Designing a minibinder against cyclic pyranopterin monophosphate synthase

The target was a bacterial cyclic pyranopterin monophosphate synthase.

Target sequence: MELSHVDENGAKMVDVGEKSATKRTAVARGEIKTKPETIILLTNKETPKGDVLNTARVAGIMAAKNTSSLIPMCHNVPLDNVKIEFEIGRDKVVVTATAVATYKTGVEMEALVAVSVASLTIYDMLKAVDKSMVIGEICLLKKEGGKSGIYERV

Starting binder sequence: GKLKANAKIAALAIFLIARLLAGGAIESFLKAKDRFIRIFEDAADREEDPVRRERYRKAAEALKQIKDDEPPKDPGKILEPLIELLN

This is the structural model for those sequences.
């Protein structure tokens, strides 16, 4: 295992001054497990706090663009696009974020942060009707554009 | 690209709109609507990229279509045209 953010003297940001900018894409996924009743309220737009999913989309996109403020070892990456999609299951919401940039480092952390904050926003807006929700299974699905080539989760 | 002050102000306006709508504060949103419109119009006037400039103008126009005496039935649709500004 190689820890690019750590050396013998402790944590260190990746030096990107010598790398060329390339197109970088990352896809992350997470889910919020809910009661089925919570999903019914969500799909009927009868939640107490307005449009949950579009609010979560705004929050996730803004968080991705501010990832360097949240994750100390991440560079400030100017993102070309962040797309957040939701899949509504019977007792869950699946959140998928795609981040794209032309930059010297990958954007997997931006995609993961987008999923995380969108999920927290869904939790916050629905917690009055379902305190039992579980945010989980946050992971990277796909990464393209770095020297490592393509990563895809099986 | 570098983030200009007008783009930061526009992003904060979108966040505030989202908070007002999420809190059910439709009347507060309607009372502040002209201020949000001006923010997007000012951002369009200062934006050098024609694609982003047109996005700001479309956002301002979308808010102008919301009548002050006829609140939208689906407040979440207010955010849909604004999300492009975040990208």
């Amino acid at each position: 295992m190689e820890l690019s953010h750590v050396d013998e003297n402790g944590a260190k940001m990746v030096d990107v001054g010598e790398k060329s900018a390339t197109k970088r894409t990352a896809v992350a996924r997470g889910e919020i497990k809910t009661k089925p009743e919570t999903i019914i309220l969500l799909t009927n737009k009868e939640t107490p706090k307005g449009d949950v999913l579009n609010t979560a989309r705004v929050a996730g996109i803004m968080a991705a663009k501010n990832t360097s403020s949240l994750i100390p070892m991440c560079h400030n990456v100017p993102l070309d696009n962040v797309k957040i999609e939701f899949e509504i299951g019977r007792d869950k919401v699946v959140v998928t974020a795609t981040a794209v940039a032309t930059y010297k480092t990958g954007v997997e952390m931006e995609a993961l942060v987008a999923v995380s904050v969108a999920s927290l926003t869904i939790y916050d807006m629905l917690k009055a009707v379902d305190k039992s929700m579980v945010i989980g299974e946050i992971c990277l699905l796909k990464k393209e554009g770095g020297k490592s080539g393509i990563y895809e989760r099986v | 690209g570098k983030l200009k002050a007008n783009a930061k102000i526009a992003a904060l306006a979108i966040f505030l709109i989202a908070r007002l709508l999420a809190g059910g504060a439709i009347e507060s949103f309607l009372k502040a609507k002209d201020r949000f419109i001006r923010i997007f119009e000012d951002a369009a006037d200062r934006e050098e990229d024609p694609v982003r400039r047109e996005r700001y103008r479309k956002a301002a126009e979308a808010l102008k279509q919301i009548k002050d005496d006829e609140p939208p039935k689906d407040p979440g649709k207010i955010l849909e045209p604004l999300i492009e500004l975040l990208n």

All structures and binding effects here are model predictions, not experimental findings.

Round 1 substituted N to A at position 6 and F to A at position 15; relative to the start, predicted binding improved. The starting binder could not be placed reliably on the target. Now its A15 grazed the target's V58 and M62, while A6 made no lasting contact. Removing a bulky ring may have let the first helix approach, though neither substitution was tested alone. This variant became the baseline, the best design so far.

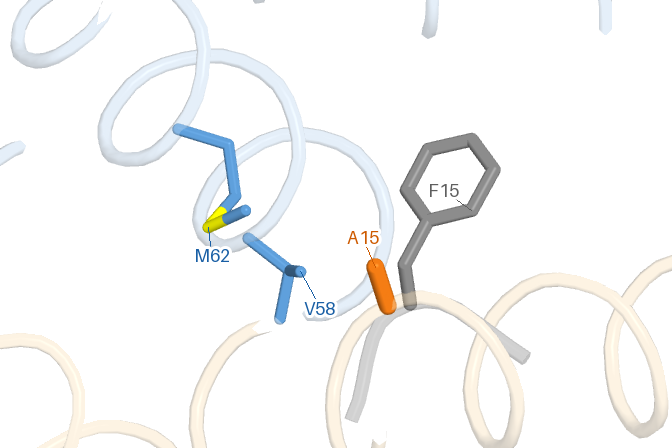
F to A at position 15 near target V58 and M62, with the old side chain gray, the new one orange and target residues blue. Throughout, dashed lines are the polar contacts of just the one model drawn; the discussion ignores those that don't recur across predictions.

Round 2 tried A to G at position 22, and modelled binding trailed the baseline badly. The alanine had brushed the target's K49, T55 and M125; with glycine, no dependable arrangement emerged. Glycine removes a methyl group and loosens a helix, which this lightly attached design perhaps could not afford.

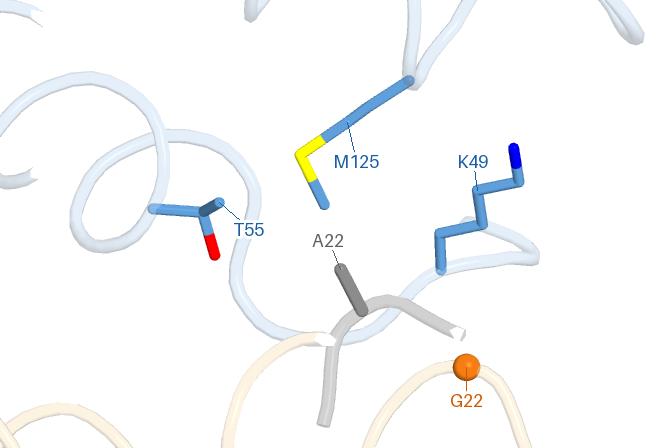
A to G at position 22, overlaid on the baseline pose, with target K49, T55 and M125.

In round 3, the prediction for A to L at position 11 was, in short, much worse. The alanine had rested against the target's M62, and the leucine variant had no clear placement. A branched hydrophobic side chain may have fitted poorly there.

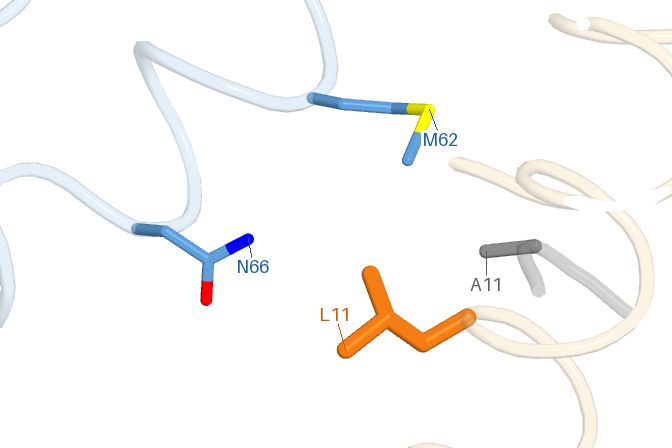
A to L at position 11, with target M62 and N66.

Round 4 combined L to Q at position 12 with L to Y at position 79, and the bottom line was improved predicted binding. Position 12 held no lasting contact either way. The binder's L79 had leaned on target N54, whereas Y79 also reached V58 and hydrogen-bonded to T55. A ring tipped with a hydroxyl suits such a partly polar surface, making tyrosine the likelier contributor. Both substitutions were kept.

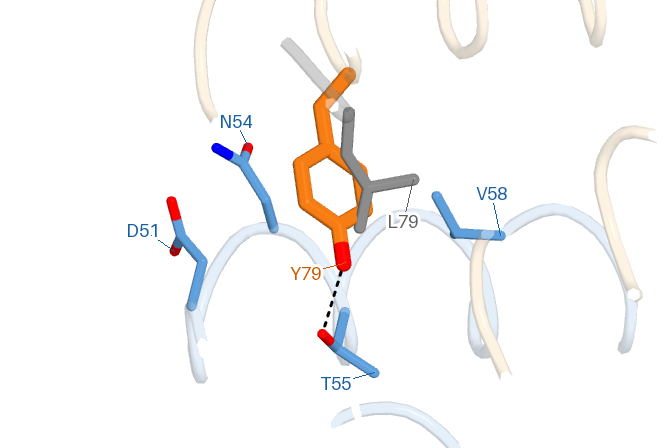
L to Y at position 79, with target D51, N54, T55 and V58.

Round 5's variant, I to F at position 83 and L to I at position 86, was expected to bind far less tightly than the baseline. The binder's I83 had lain against target R57 and V58, and its L86 against V58, I61 and M62, with a backbone hydrogen bond to K65. The variant could not be docked with confidence. Both substitutions preserved hydrophobicity, so shape probably mattered.

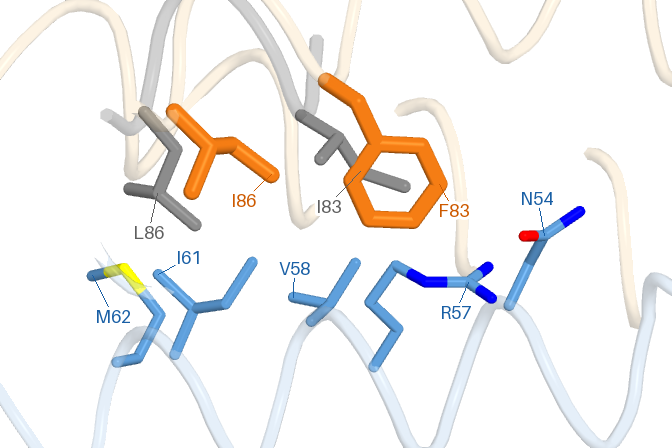
I to F at position 83 and L to I at position 86, with target N54, R57, V58, I61 and M62.

Round 6 entered G to L at position 24; against the baseline, computed binding deteriorated sharply. This loop glycine had no regular partner on the target, and the leucine variant's position was uncertain. The contacts did not explain the loss.

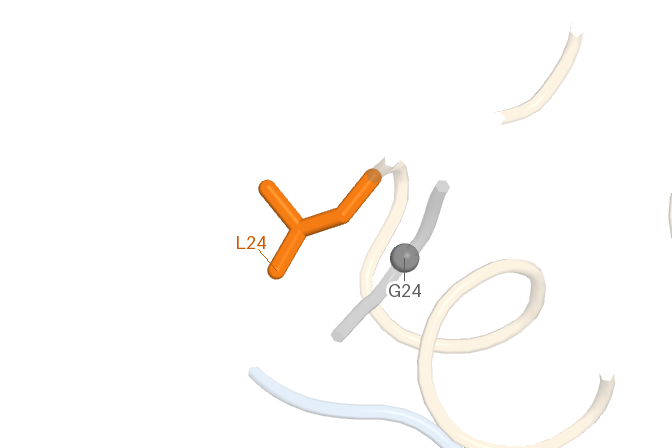
G to L at position 24, overlaid on the baseline pose, with no target residue close enough to draw.

In round 7, with A to E at position 11, predicted binding surpassed the baseline. The alanine by now lacked a consistent contact, but glutamate formed a salt bridge with the target's K65. Set beside the leucine result, this suggested that charge pairing, more than added bulk, was useful here. E11 joined the baseline.

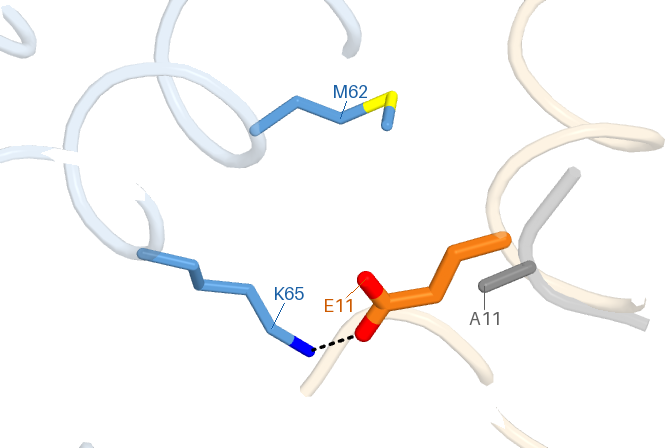
A to E at position 11, with target M62 and K65.

Round 8 paired E to P at position 11 with A to E at position 15, and the model's verdict was far worse. Proline gave up the salt bridge to target K65 and only skimmed M62. The binder's E15 lay against M62 as alanine had, while its A22 lost contact with target T55. The lost charge pair, proline's distortion of a helix and a carboxylate beside methionine could each have contributed.

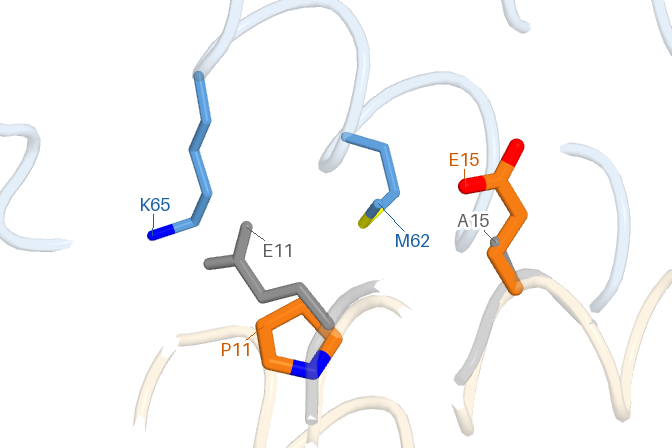
E to P at position 11 and A to E at position 15, with target M62 and K65.

Round 9 made Y to H at position 79 and L to I at position 86, and the upshot was much poorer predicted binding. Histidine retained target N54 and the hydrogen bond to T55, but lost tyrosine's contacts with D51 and V58. Isoleucine retained target V58, I61 and the backbone bond to K65, but lost M62. Elsewhere, the binder's I83 gained target N54, and its A22 lost a backbone hydrogen bond with target G50. Both replacements seemed to cover less surface, so the blame could not be divided.

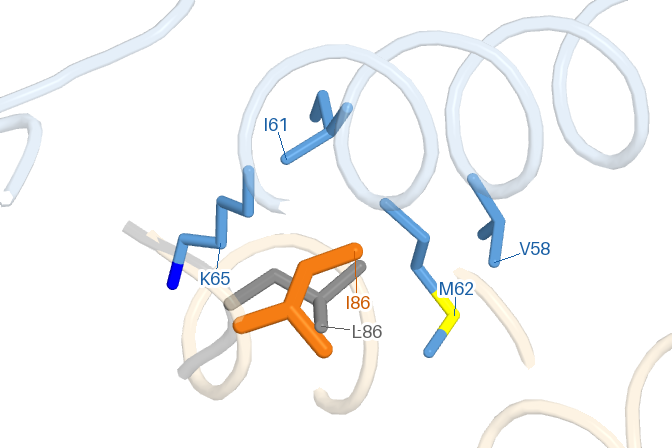
L to I at position 86, with target V58, I61, M62 and K65.

Round 10's variant, E to Y at position 11 and G to L at position 76, was likely, by the model, to bind much more weakly than the baseline. The binder's E11 had paired with target K65, and its G76 had just reached N54. No convincing complex remained. Tyrosine cannot supply the salt bridge, and leucine may have crowded the approach to N54.

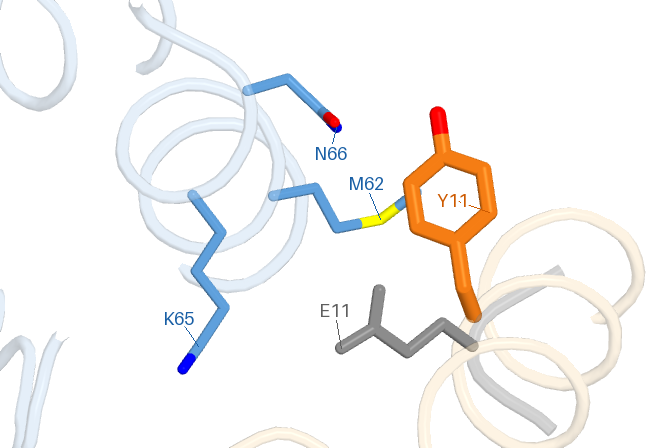
E to Y at position 11, with target M62, K65 and N66.

Round 11 brought A to I at position 18 and L to K at position 86; modelled binding deteriorated greatly. The binder's A18 and L86 had both sat against target V58, with L86 also covering I61 and M62. The variant found no settled position. Isoleucine may have been too large, and lysine would put a positive charge on a hydrophobic patch beside target K65.

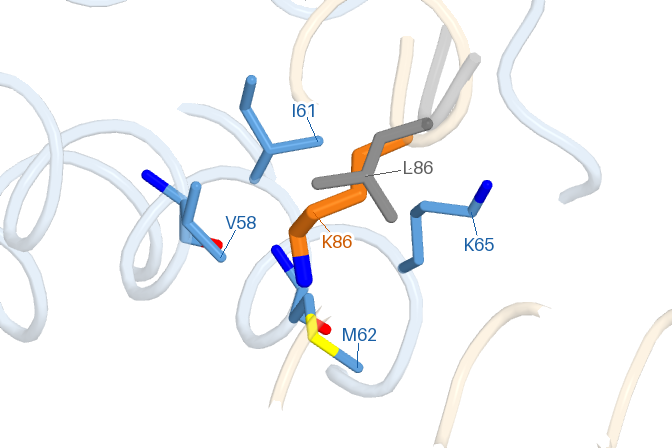
L to K at position 86, overlaid on the baseline pose, with target V58, I61, M62 and K65.

Round 12 returned to G to L at position 24, and predicted binding exceeded the baseline's. Where glycine had no lasting contact, leucine nestled against the target's loop at K49 and G50. The only sequence difference from round 6 was the binder's E11, whose salt bridge perhaps steadied the complex enough for leucine to find this surface. A substitution's effect can depend on its background. L24 was carried forward.

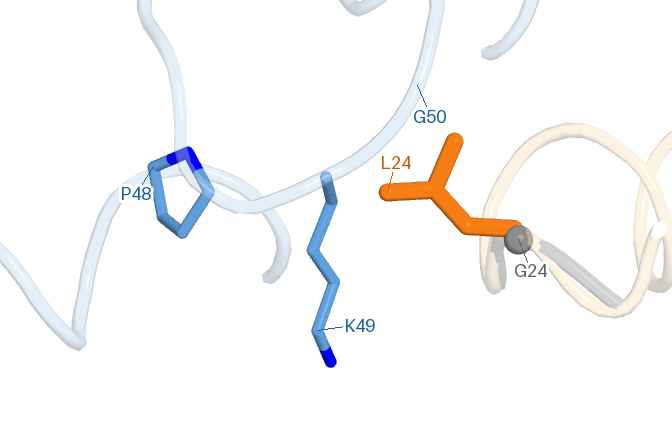
G to L at position 24, with target P48, K49 and G50.

For round 13, A to E at position 15 with L to R at position 21, the prediction came down to much worse. The binder's A15 had rested on target M62 and its L21 had grazed G50; the variant could not be reliably placed. Both variants carrying E15 had now fared badly, hinting that charge was unwelcome there, although each also carried another substitution.

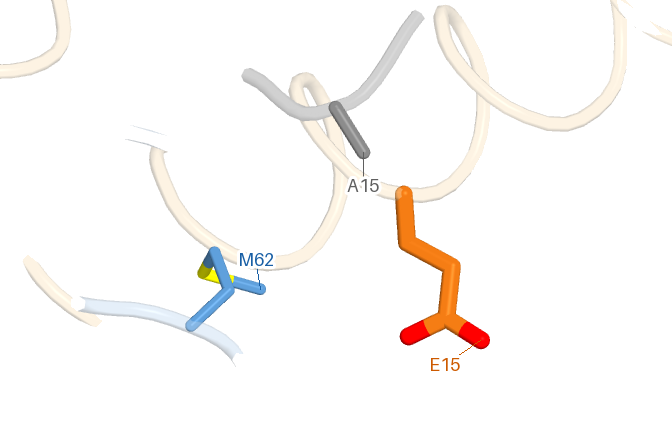
A to E at position 15, with target M62.

Round 14 tested Y to E at position 79, and the bottom line was far poorer computed binding. Tyrosine had spanned the target's D51, N54 and V58 and hydrogen-bonded to T55, while glutamate left the binding mode unresolved. The missing ring probably mattered, and repulsion from D51 may have added to the loss.

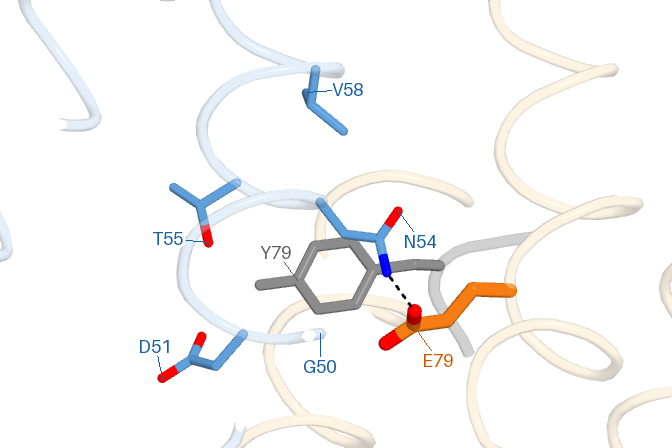
Y to E at position 79, with target G50, D51, N54, T55 and V58.

In round 15, the variant with S to A at position 28 was expected to bind about as tightly as the baseline. Neither residue, in the binder's second helix, engaged the target consistently, which fitted the neutral result. Serine stayed.

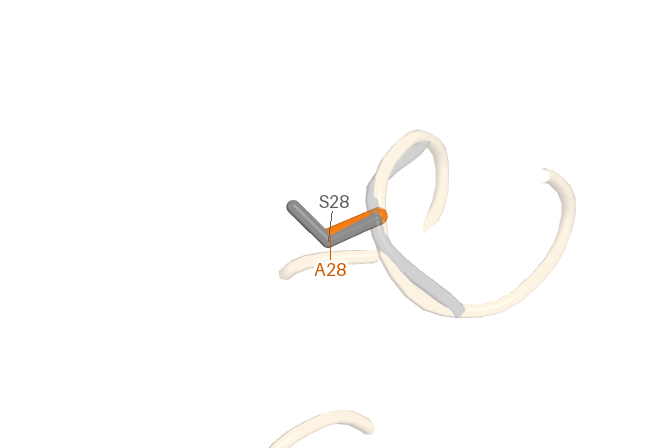
S to A at position 28, with no target residue close enough to draw.

Round 16 entered Y to N at position 79; predicted binding fell steeply from the baseline. Tyrosine's hold on target D51, N54, T55 and V58 gave way to an uncertain placement. Asparagine is uncharged and can hydrogen-bond, so the result pointed to tyrosine's reach and broad ring as important.

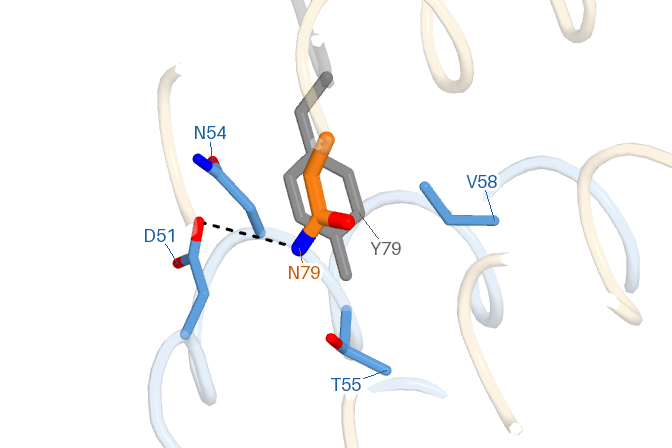
Y to N at position 79, with target D51, N54, T55 and V58.

In round 17, with L to D at position 16 and A to G at position 22, modelled binding resembled the baseline's. Position 16 had no persistent contact in either form. Glycine lost alanine's contacts with target T55 and M125 but kept the backbone hydrogen bond to G50, and the binder's I83 slipped off target V58. Unlike in round 2, the interface may have had enough other support to tolerate glycine. Neither substitution was adopted.

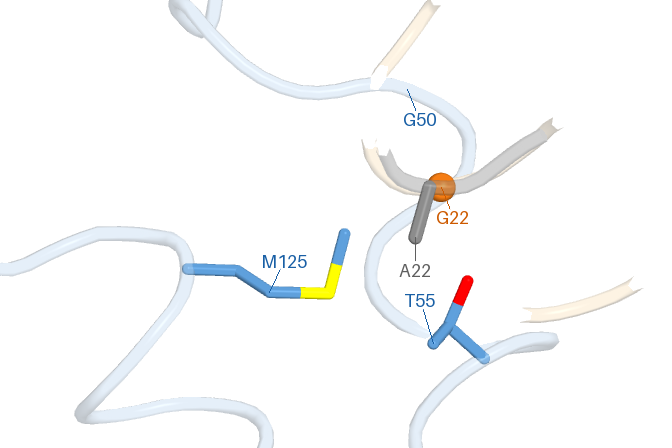
A to G at position 22, with target G50, T55 and M125.

Round 18 joined A to G at position 22 with P to Q at position 75, and the prediction was, in a word, better. Glycine again kept only the backbone bond to target G50, and the binder's I83 again lost target V58. Proline had made no regular contact, but glutamine lay against target D51 and hydrogen-bonded to its backbone. Given glycine's earlier showings, Q75 was the more plausible source of the gain, though it was never tested alone. Both substitutions were kept.

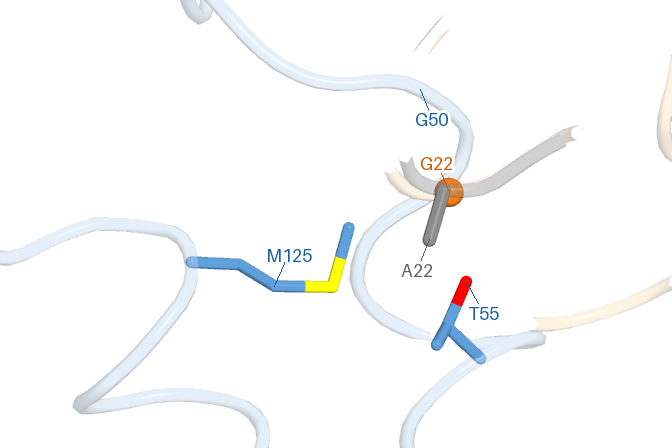
A to G at position 22, with target G50, T55 and M125.

That design was the best overall, with a confidently modelled interface and far better predicted binding than the start. It differed from the start by carrying A6, E11, Q12, A15, G22, L24, Q75 and Y79.

Final binder sequence: GKLKAAAKIAEQAIALIARLLGGLAIESFLKAKDRFIRIFEDAADREEDPVRRERYRKAAEALKQIKDDEPPKDQGKIYEPLIELLN

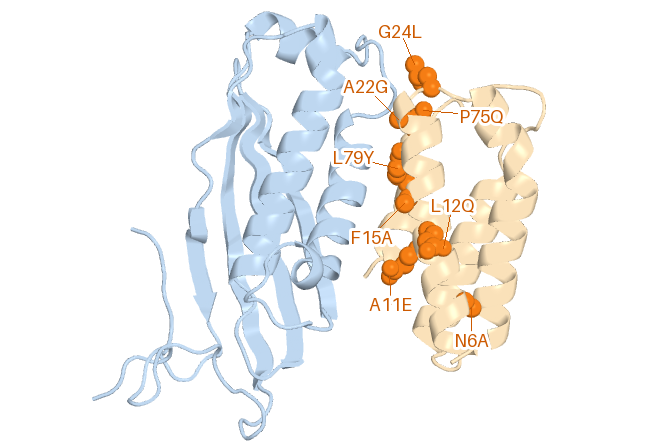
The final complex, with the target pale blue, the binder pale orange and side chains that differ from the start as orange spheres.

The predictions favored a binder whose first and fourth helices covered the target's hydrophobic V58, I61 and M62. That meant small alanines at binder positions 15 and 18, leucine at 86 with its backbone bonded to target K65, and isoleucine at 83 against target R57. Position 79 did best with tyrosine, lying across target N54 and V58 and hydrogen-bonding to T55.

Around that core, the predictions favored glutamate at binder position 11 for target K65, and glutamine at 75 for the backbone of target D51. A small residue at binder position 22 made a backbone bond to target G50, and leucine at 24 covered target K49 and G50. The binder's N87 also touched target N81 and hydrogen-bonded to the backbone of V82, but was never varied.

The predictions disfavored shorter polar residues at binder position 79 and, at 11, residues unable to pair with the target's lysine. On the weaker evidence of paired substitutions, they also disfavored charge at 15, 21 or 86, extra bulk at 18, 76 or 83, and isoleucine at 86. Glycine at 22 and leucine at 24 were accepted only once other contacts were in place.